Side-chain replacements in a minibinder against a CarD-like protein

The target was the CarD-like/TRCF RNAP-interacting domain-containing protein from an Oscillospiraceae bacterium.

Target sequence: MIISSKGGVFVYKIGEKIIYGQIGVCQVVDVCYKEFIKNKKQEYYILKPIFDENNKIYAPTTNSKIFMRSLISKKEAEDLIIKIPSIIEKTADLQESTKEEYIEKINNHTLENLVELTAFIYTKKKIICKDKKRLNNIDEKYMKIGENLLFGELAAVLDIPLCDVQKYIESRLKK

Starting binder: QEEEEKRKAAVRLMKKFLGKEEAKEFLKKYKAYMFKSKENGDEVFVFGDKDSGDYAYVFEGKDKDKKSLKKFLKKALNQ

Modelled complex:
């Protein structure tokens, strides 16, 4: 269902899956008009995170302070997957990254930055494992965040289970 | 008075789940309130822009423990 009007516009339609900050993929299940604060009735999307459906989020339809966007297209997801080897190759020479650099890539909210982040940490992990060392806690944390956001969106776009995303990527890259 | 109790509850929760420094940084930008919904008893966490007074985001969770709210706070607040 699509509801849009100029001047009071619903950017996202009911049923649409979107990215909502670091929560990741949510589905717009309704739009409502509610007074959570005395004398301040306001219009909200009702969002449900698709990987944690027990929770409801009310997100303002206008002037949101948390990032929102539509999911990328299936074509864009396939094009991104094809680029993964070249992104990994470009990260081979990278210097040690700071926590702030990881945060910056995540808050850019693009899958290309998430691939860059996860590829960098994955490459670092491979080098360190040759010396029988392990990733520090910061690297592990941001690897998990990046993977969850990346794989979560790809799963939703490709309409496959989250646990199948890695196999899908590997199968596509063999071609 | 009632509003102050809701504010104190939100601050205590943020300090518990995010730590003092992250809670302090959040409260520089936002006001926050926490209360139980009269309709169904669910925990409601509300926050909004400190300057405008507009509320930007509301979380409503049904979990008996606060794991879902903690996860929301950590993800929604940029950290």
């Amino acid at each position: 269902m699509i509801i849009s009007s100029k001047g009071g516009v619903f950017v996202y339609k009911i049923g649409e899956k979107i990215i909502y900050g670091q929560i990741g993929v949510c589905q717009v299940v309704d739009v409502c008009y509610k007074e959570f604060i005395k004398n301040k009735k306001q219009e909200y999307y009702i969002l449900k995170p698709i990987f944690d459906e027990n929770n409801k989020i009310y997100a303002p339809t206008t002037n949101s302070k948390i990032f929102m966007r539509s999911l990328i297209s299936k074509k864009e997801a396939e094009d991104l997957i094809i680029k993964i080897p070249s992104i990994i190759e470009k990260t081979a020479d990278l210097q040690e990254s700071t926590k702030e650099e990881y945060i910056e890539k995540i808050n850019n909210h693009t899958l290309e930055n998430l691939v860059e982040l996860t590829a960098f940490i994955y490459t670092k992990k491979k080098i360190i494992c040759k010396d029988k060392k392990r990733l520090n806690n910061i690297d592990e944390k941001y690897m998990k965040i990046g993977e969850n956001l990346l794989f979560g969106e790809l799963a939703a776009v490709l309409d496959i289970p989250l646990c199948d995303v890695q196999k899908y990527i590997e199968s596509r890259l063999k071609k | 008075q009632e509003e102050e109790e809701k504010r104190k509850a939100a601050v205590r929760l943020m300090k518990k789940f995010l730590g003092k420094e992250e809670a302090k940084e959040f409260l520089k930008k936002y006001k926050a309130y926490m209360f139980k919904s009269k309709e169904n008893g669910d925990e409601v966490f509300v926050f909004g822009d400190k300057d405008s007074g507009d509320y930007a985001y509301v979380f409503e969770g049904k979990d008996k423990d606060k794991k879902s709210l903690k996860k929301f706070l950590k993800k929604a607040l940029n950290q």

All structures and binding outcomes described here were computed rather than measured.

We began with Phe35Tyr+Val58Ile+Gln79Glu, which probably made a better binder. The starting design had no reliable pose, but this variant did. On the binder's third strand, Ile58 lay against target Phe36 and Tyr58 and paired with the latter through backbone hydrogen bonding. Binder Tyr35 hydrogen-bonded to the backbone of target Phe36, and the terminal Glu79 to that of target Gln22 while touching Ile66. No single replacement could take the credit, and all three were carried forward as our reference, the best design so far.

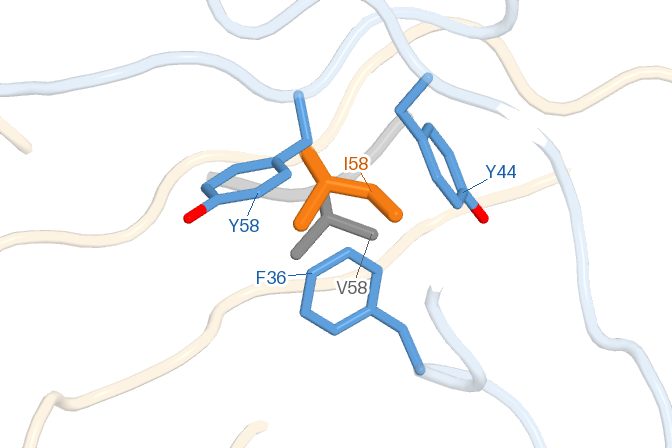
Val58Ile beside target Phe36, Tyr44 and Tyr58, with the old side chain in gray, the new in orange and target residues in blue. These views use one predicted model apiece and draw its polar contacts as dashes; the text follows the consensus of the predictions, so the two can differ.

With Tyr35Glu+Phe59Val+Glu79Asp, predicted binding weakened sharply, and the pose became uncertain. The variant removed the Tyr35 hydroxyl and the Phe59 ring that had rested on target Asn55, and it shortened the acid that had reached target Gln22. Any of these might have mattered.

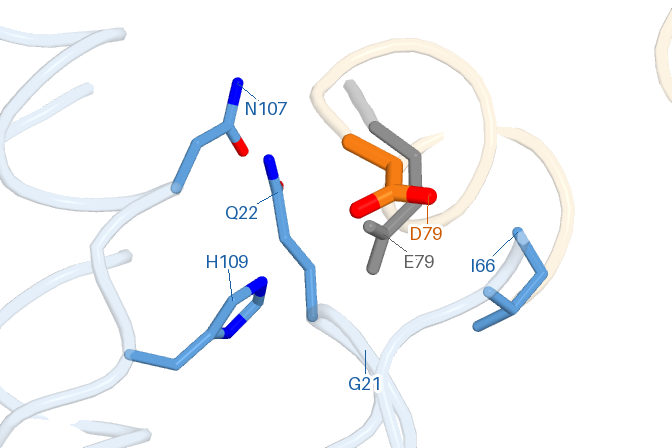
Glu79Asp with target Gly21, Gln22, Ile66, Asn107 and His109.

As a result of Ile58Trp, much of the predicted affinity was lost. Isoleucine had fitted against target Phe36 and Tyr58, whereas tryptophan gave no dependable pose. Its bulky indole was presumably too large to sit there while the backbones stayed paired.

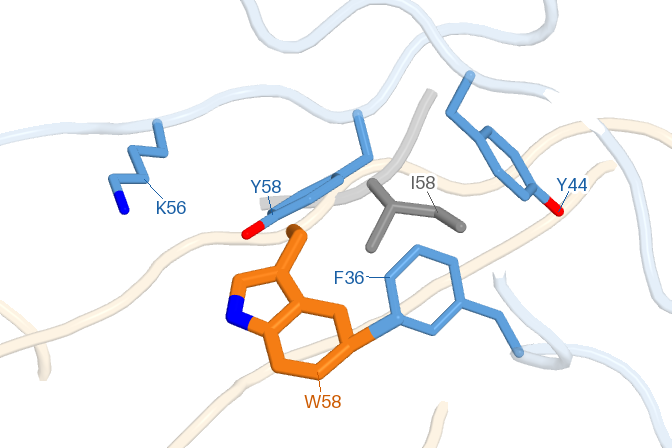
Ile58Trp with target Phe36, Tyr44, Lys56 and Tyr58.

The Val46Thr variant was set against the reference, and its computed binding was inferior, with no settled pose. Val46, on the binder's second strand, had touched target Phe36 and Ile37. Threonine has nearly the same shape but trades a methyl for a hydroxyl, which probably suited these nonpolar neighbors poorly.

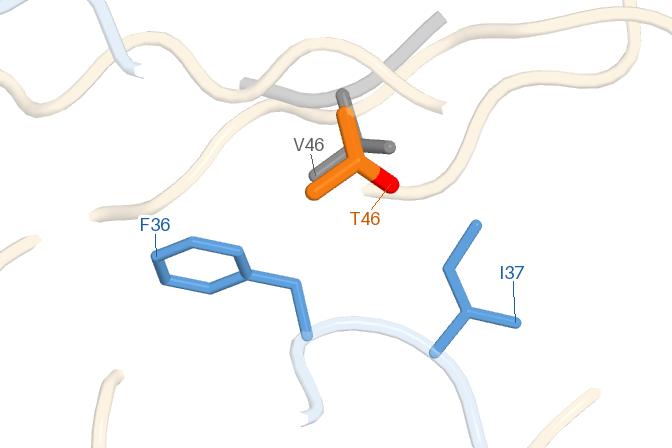
Val46Thr with target Phe36 and Ile37.

Glu60Leu, compared with the reference, was predicted to be far weaker. Binder Glu60 had paired its backbone with target Lys56 and leaned on target Tyr58, but with leucine the model could not place the binder reliably. Leucine can make the same backbone bonds, so the side chain seemed to matter, perhaps through its charge near the lysine.

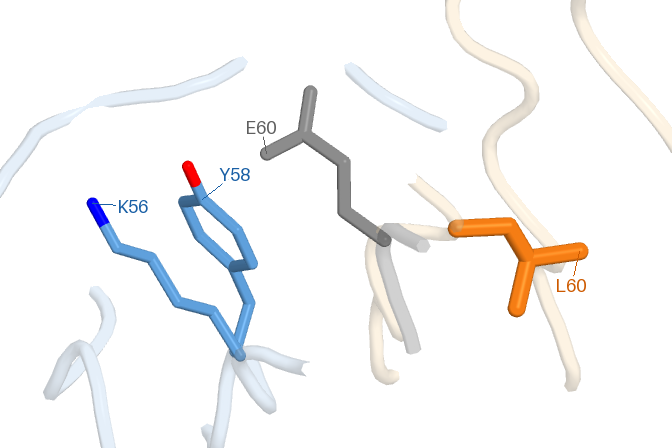
Glu60Leu laid onto the earlier design's pose, with target Lys56 and Tyr58.

Next came Val46Ile+Tyr55Arg+Glu60Gly, probably a worse binder. The pose shifted. Ile46 still touched target Phe36 and Ile37, but loop position 55 left target Pro60 for Tyr20 and Ile66, and Gly60 made no lasting contact. Binder Tyr57 gained a hydrogen bond to target Asn55, while binder Asp49 lost its salt bridge to target Lys65.

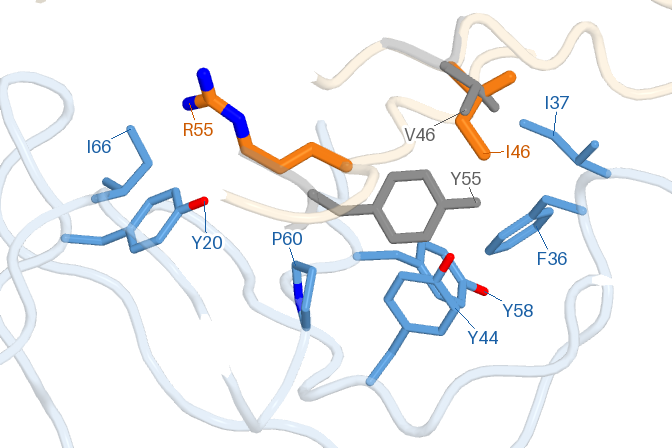
Tyr55Arg and Val46Ile, with the old binder laid onto the new pose, near target Tyr20, Phe36, Ile37, Pro60 and Ile66.

With Val46Ile alone, modelled binding weakened, and no trustworthy pose emerged. Since a polar residue and a slightly larger nonpolar one had both fared worse than valine, the spot beside target Phe36 and Ile37 appeared sensitive to size as well as polarity.

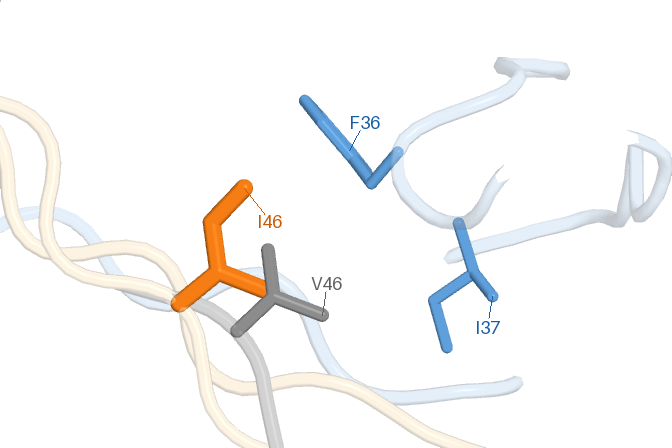
Val46Ile with target Phe36 and Ile37.

Glu3Met+Tyr57Thr+Glu60Asp brought a large loss of predicted affinity and left the pose unresolved. Glu3, in the binder's first helix, had only grazed target Lys38, whereas Tyr57 had lain against target Tyr20, Ile57 and Ile66. Losing that ring or shortening Glu60 seemed likelier causes, though the variant could not separate them.

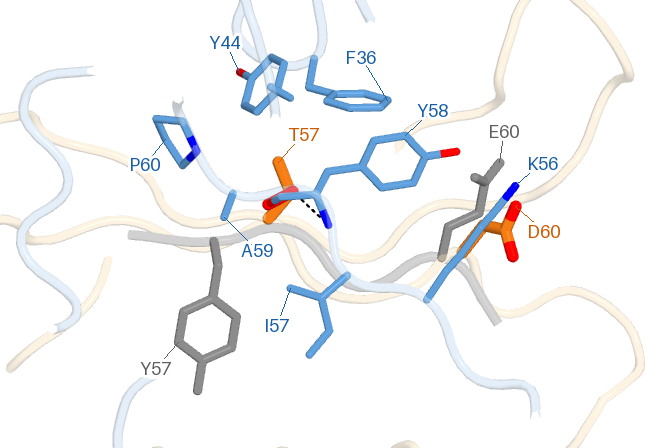
Tyr57Thr and Glu60Asp with target Phe36, Tyr44, Lys56, Ile57, Tyr58 and Pro60.

When Tyr55Pro was set against the reference, its predicted binding was far superior. Tyrosine had touched only target Pro60, while proline nestled among Ile37, Gln42, Tyr44 and Pro60. Its compact ring probably fitted this surface and stiffened the loop leading into the third strand. Binder Asp54 took over from Asp49 in bridging to target Lys65, and Val46 lost touch with target Ile37. This became the reference.

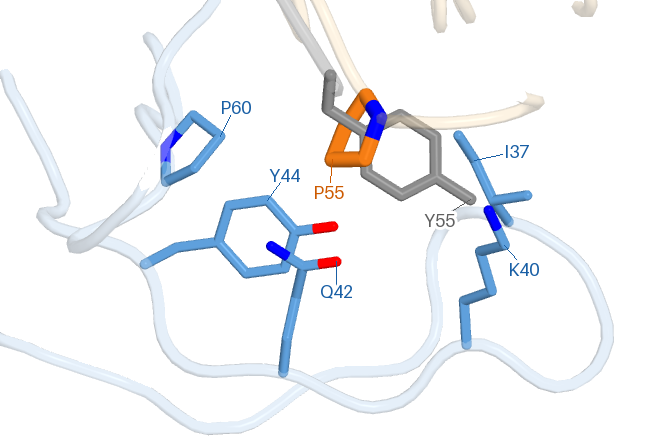
Tyr55Pro with target Ile37, Lys40, Gln42, Tyr44 and Pro60.

Tyr57Ile came out about equivalent to the reference in the prediction. Isoleucine kept contact with target Ile66 but not Tyr20, and binder Asp54 lost its bridge to target Lys65. New contacts from binder Val46, Asn78 and Glu79 may have compensated. The reference kept tyrosine.

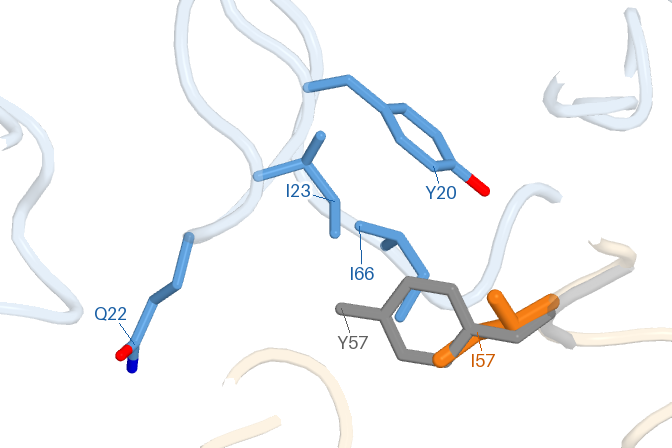
Tyr57Ile with target Tyr20, Gln22, Ile23 and Ile66.

Then came Pro55Glu, probably a much worse binder. Glutamate merely brushed target Ile37 and Pro60, abandoning Gln42 and Tyr44. Binder Ala56 also lost its backbone hydrogen bond to target Tyr20, and Glu79 its bond to target Gln22. A flexible, charged residue apparently could supply neither proline's fit nor its restraint on the loop.

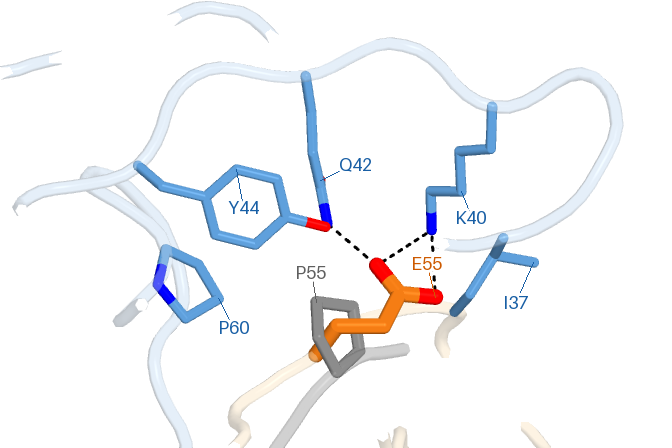
Pro55Glu with target Ile37, Lys40, Gln42, Tyr44 and Pro60.

With Lys75Met, predicted binding held about steady. In the binder's third helix, lysine had touched target Ile23, and methionine added Tyr20, Gly21, Gln22 and Ile66. But the pose moved, and among other changes binder Asp54 let go of target Lys40 and Lys65. The extra packing may simply have offset those losses, and lysine stayed.

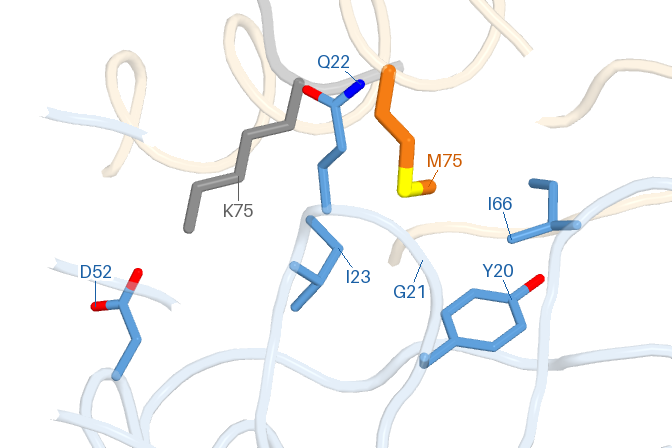
Lys75Met with target Tyr20, Gly21, Gln22, Ile23, Asp52 and Ile66.

As a result of Phe59Leu, predicted affinity was neither clearly gained nor lost. Phenylalanine had rested on target Asn55, leucine leaned on target Ile57 instead, and binder Asp65 picked up a hydrogen bond to target Asn54. An aromatic ring seemed optional here, though the reference retained it.

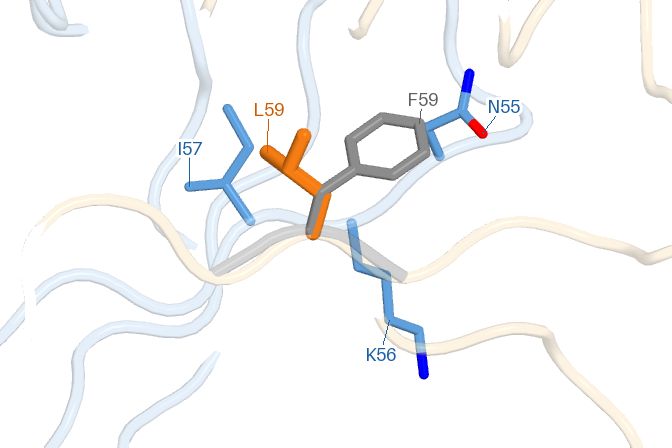
Phe59Leu with target Asn55, Lys56 and Ile57.

Set against the reference, Asp49Thr was indistinguishable in computed binding and was not adopted. On the binder's second strand, aspartate had by now only skimmed target Lys65, and threonine touched it more fully. The charge was probably dispensable because binder Asp54 already paired with that lysine.

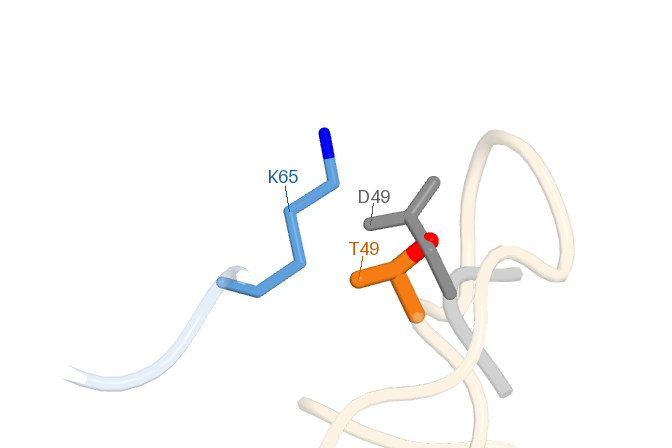
Asp49Thr with target Lys65.

Ala76Val versus the reference was predicted to be stronger. Alanine had made no stable contact, and valine only just reached target Ile23, too little to explain the gain. The effect may have been indirect, through the seating of the third helix. Binder Lys75 gained a salt bridge to target Asp52, Phe59 reached target Ile57, and Tyr57 replaced Glu79 in bonding to the backbone of target Gln22. This became the reference.

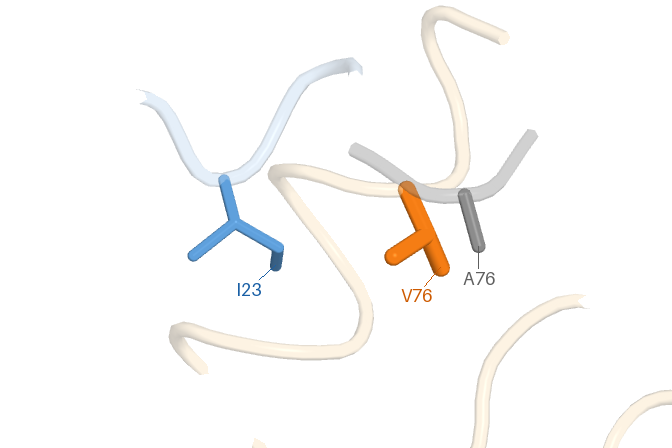
Ala76Val with target Ile23.

We turned to Asp51Tyr+Ala56Glu+Gly61Val, probably a worse binder. Position 51 stayed clear of the target, and position 61 still only grazed target Asn55. Glu56 formed a salt bridge with target Lys65 but gave up alanine's contact with Ile66 and backbone bond to Tyr20. Binder Asp54 lost its own bridge to that lysine, so one ion pair had replaced another.

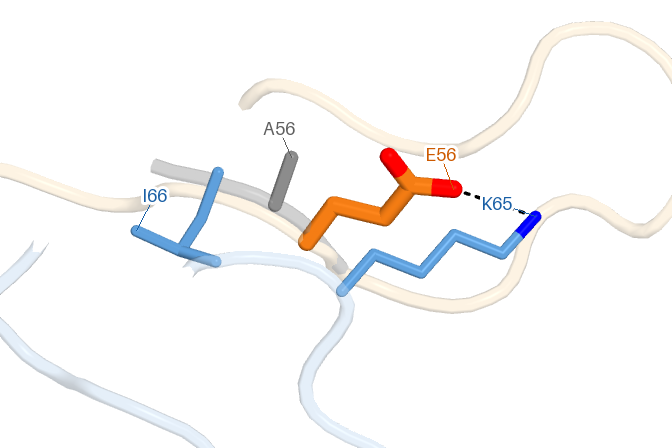
Ala56Glu with target Lys65 and Ile66.

With Ser37Val, predicted binding weakened, although neither residue at this first-strand position made lasting contact with the target. Binder Tyr57 lost its bond to target Gln22, which Asn78 and Glu79 engaged instead, and Phe59 left target Ile57. The contacts did not reveal why a replacement here should do that.

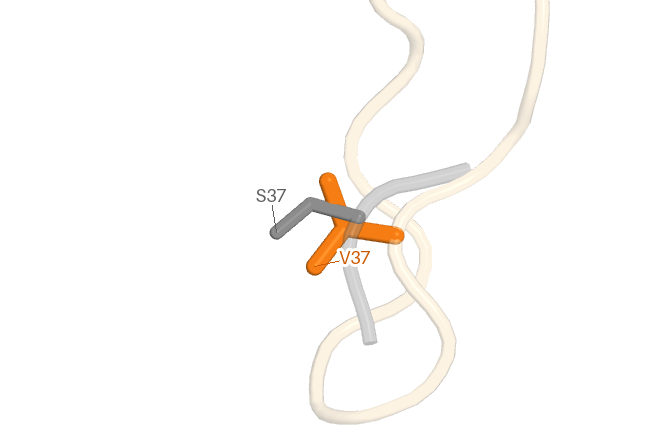
Ser37Val, with no target residue close enough to be drawn.

As a result of Lys15Arg+Phe45Asn+Ala56Glu, predicted affinity fell steeply. Binder positions 15 and 45 had no steady target contact before or after, though removing Phe45 may have disturbed the binder's own fold. Glu56 kept the backbone bond to target Tyr20 this time, but again left Ile66 and bridged to Lys65 as Asp54 let go. Its share of the loss remained unknown.

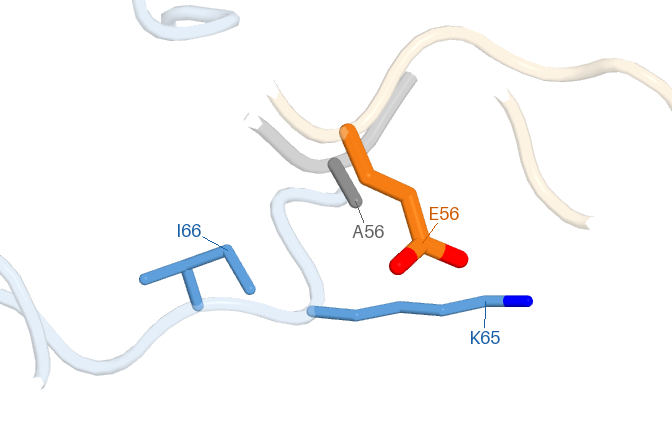
Ala56Glu with target Lys65 and Ile66.

The best design overall therefore carried Phe35Tyr+Tyr55Pro+Val58Ile+Ala76Val+Gln79Glu. It had a confidently modelled interface and was predicted to bind far better than the start.

Final binder: QEEEEKRKAAVRLMKKFLGKEEAKEFLKKYKAYMYKSKENGDEVFVFGDKDSGDPAYIFEGKDKDKKSLKKFLKKVLNE

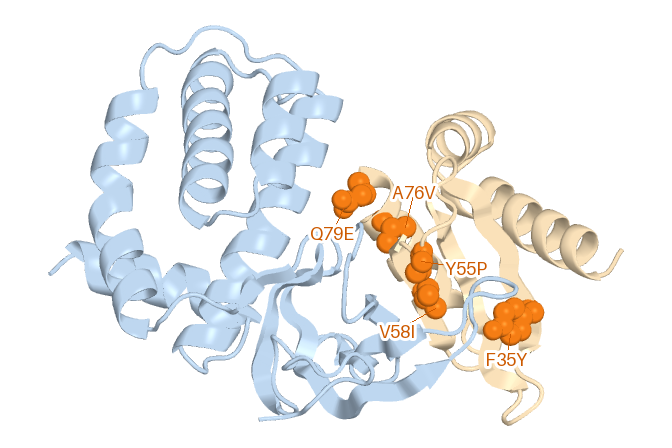
The whole final complex, with the target in pale blue, the binder in pale orange and side chains that differ from the start as orange spheres.

So what did this target want? The predictions favored a binder strand paired with the target backbone at Lys56 and Tyr58, entered through a proline at binder position 55 that sat among target Ile37, Gln42, Tyr44 and Pro60. They favored moderately sized nonpolar side chains against target Phe36, namely Val46 and Ile58, and glutamate at 60. Position 57 accepted tyrosine or isoleucine, and 59 phenylalanine or leucine. Around this center, the best model had binder Asp54 bridging target Lys40 and Lys65, a small Ala56 against target Ile66, and the third helix covering target Ile23, with Val76 at the edge and Lys71 and Lys75 paired with target Asp52.

The predictions argued against tryptophan at binder position 58, threonine or isoleucine at 46, glutamate at 55, leucine at 60 and valine at 37. Glutamate at 56 was also suspect, though it was never tried alone. Added contacts did not reliably improve predicted binding when existing ones were lost in exchange.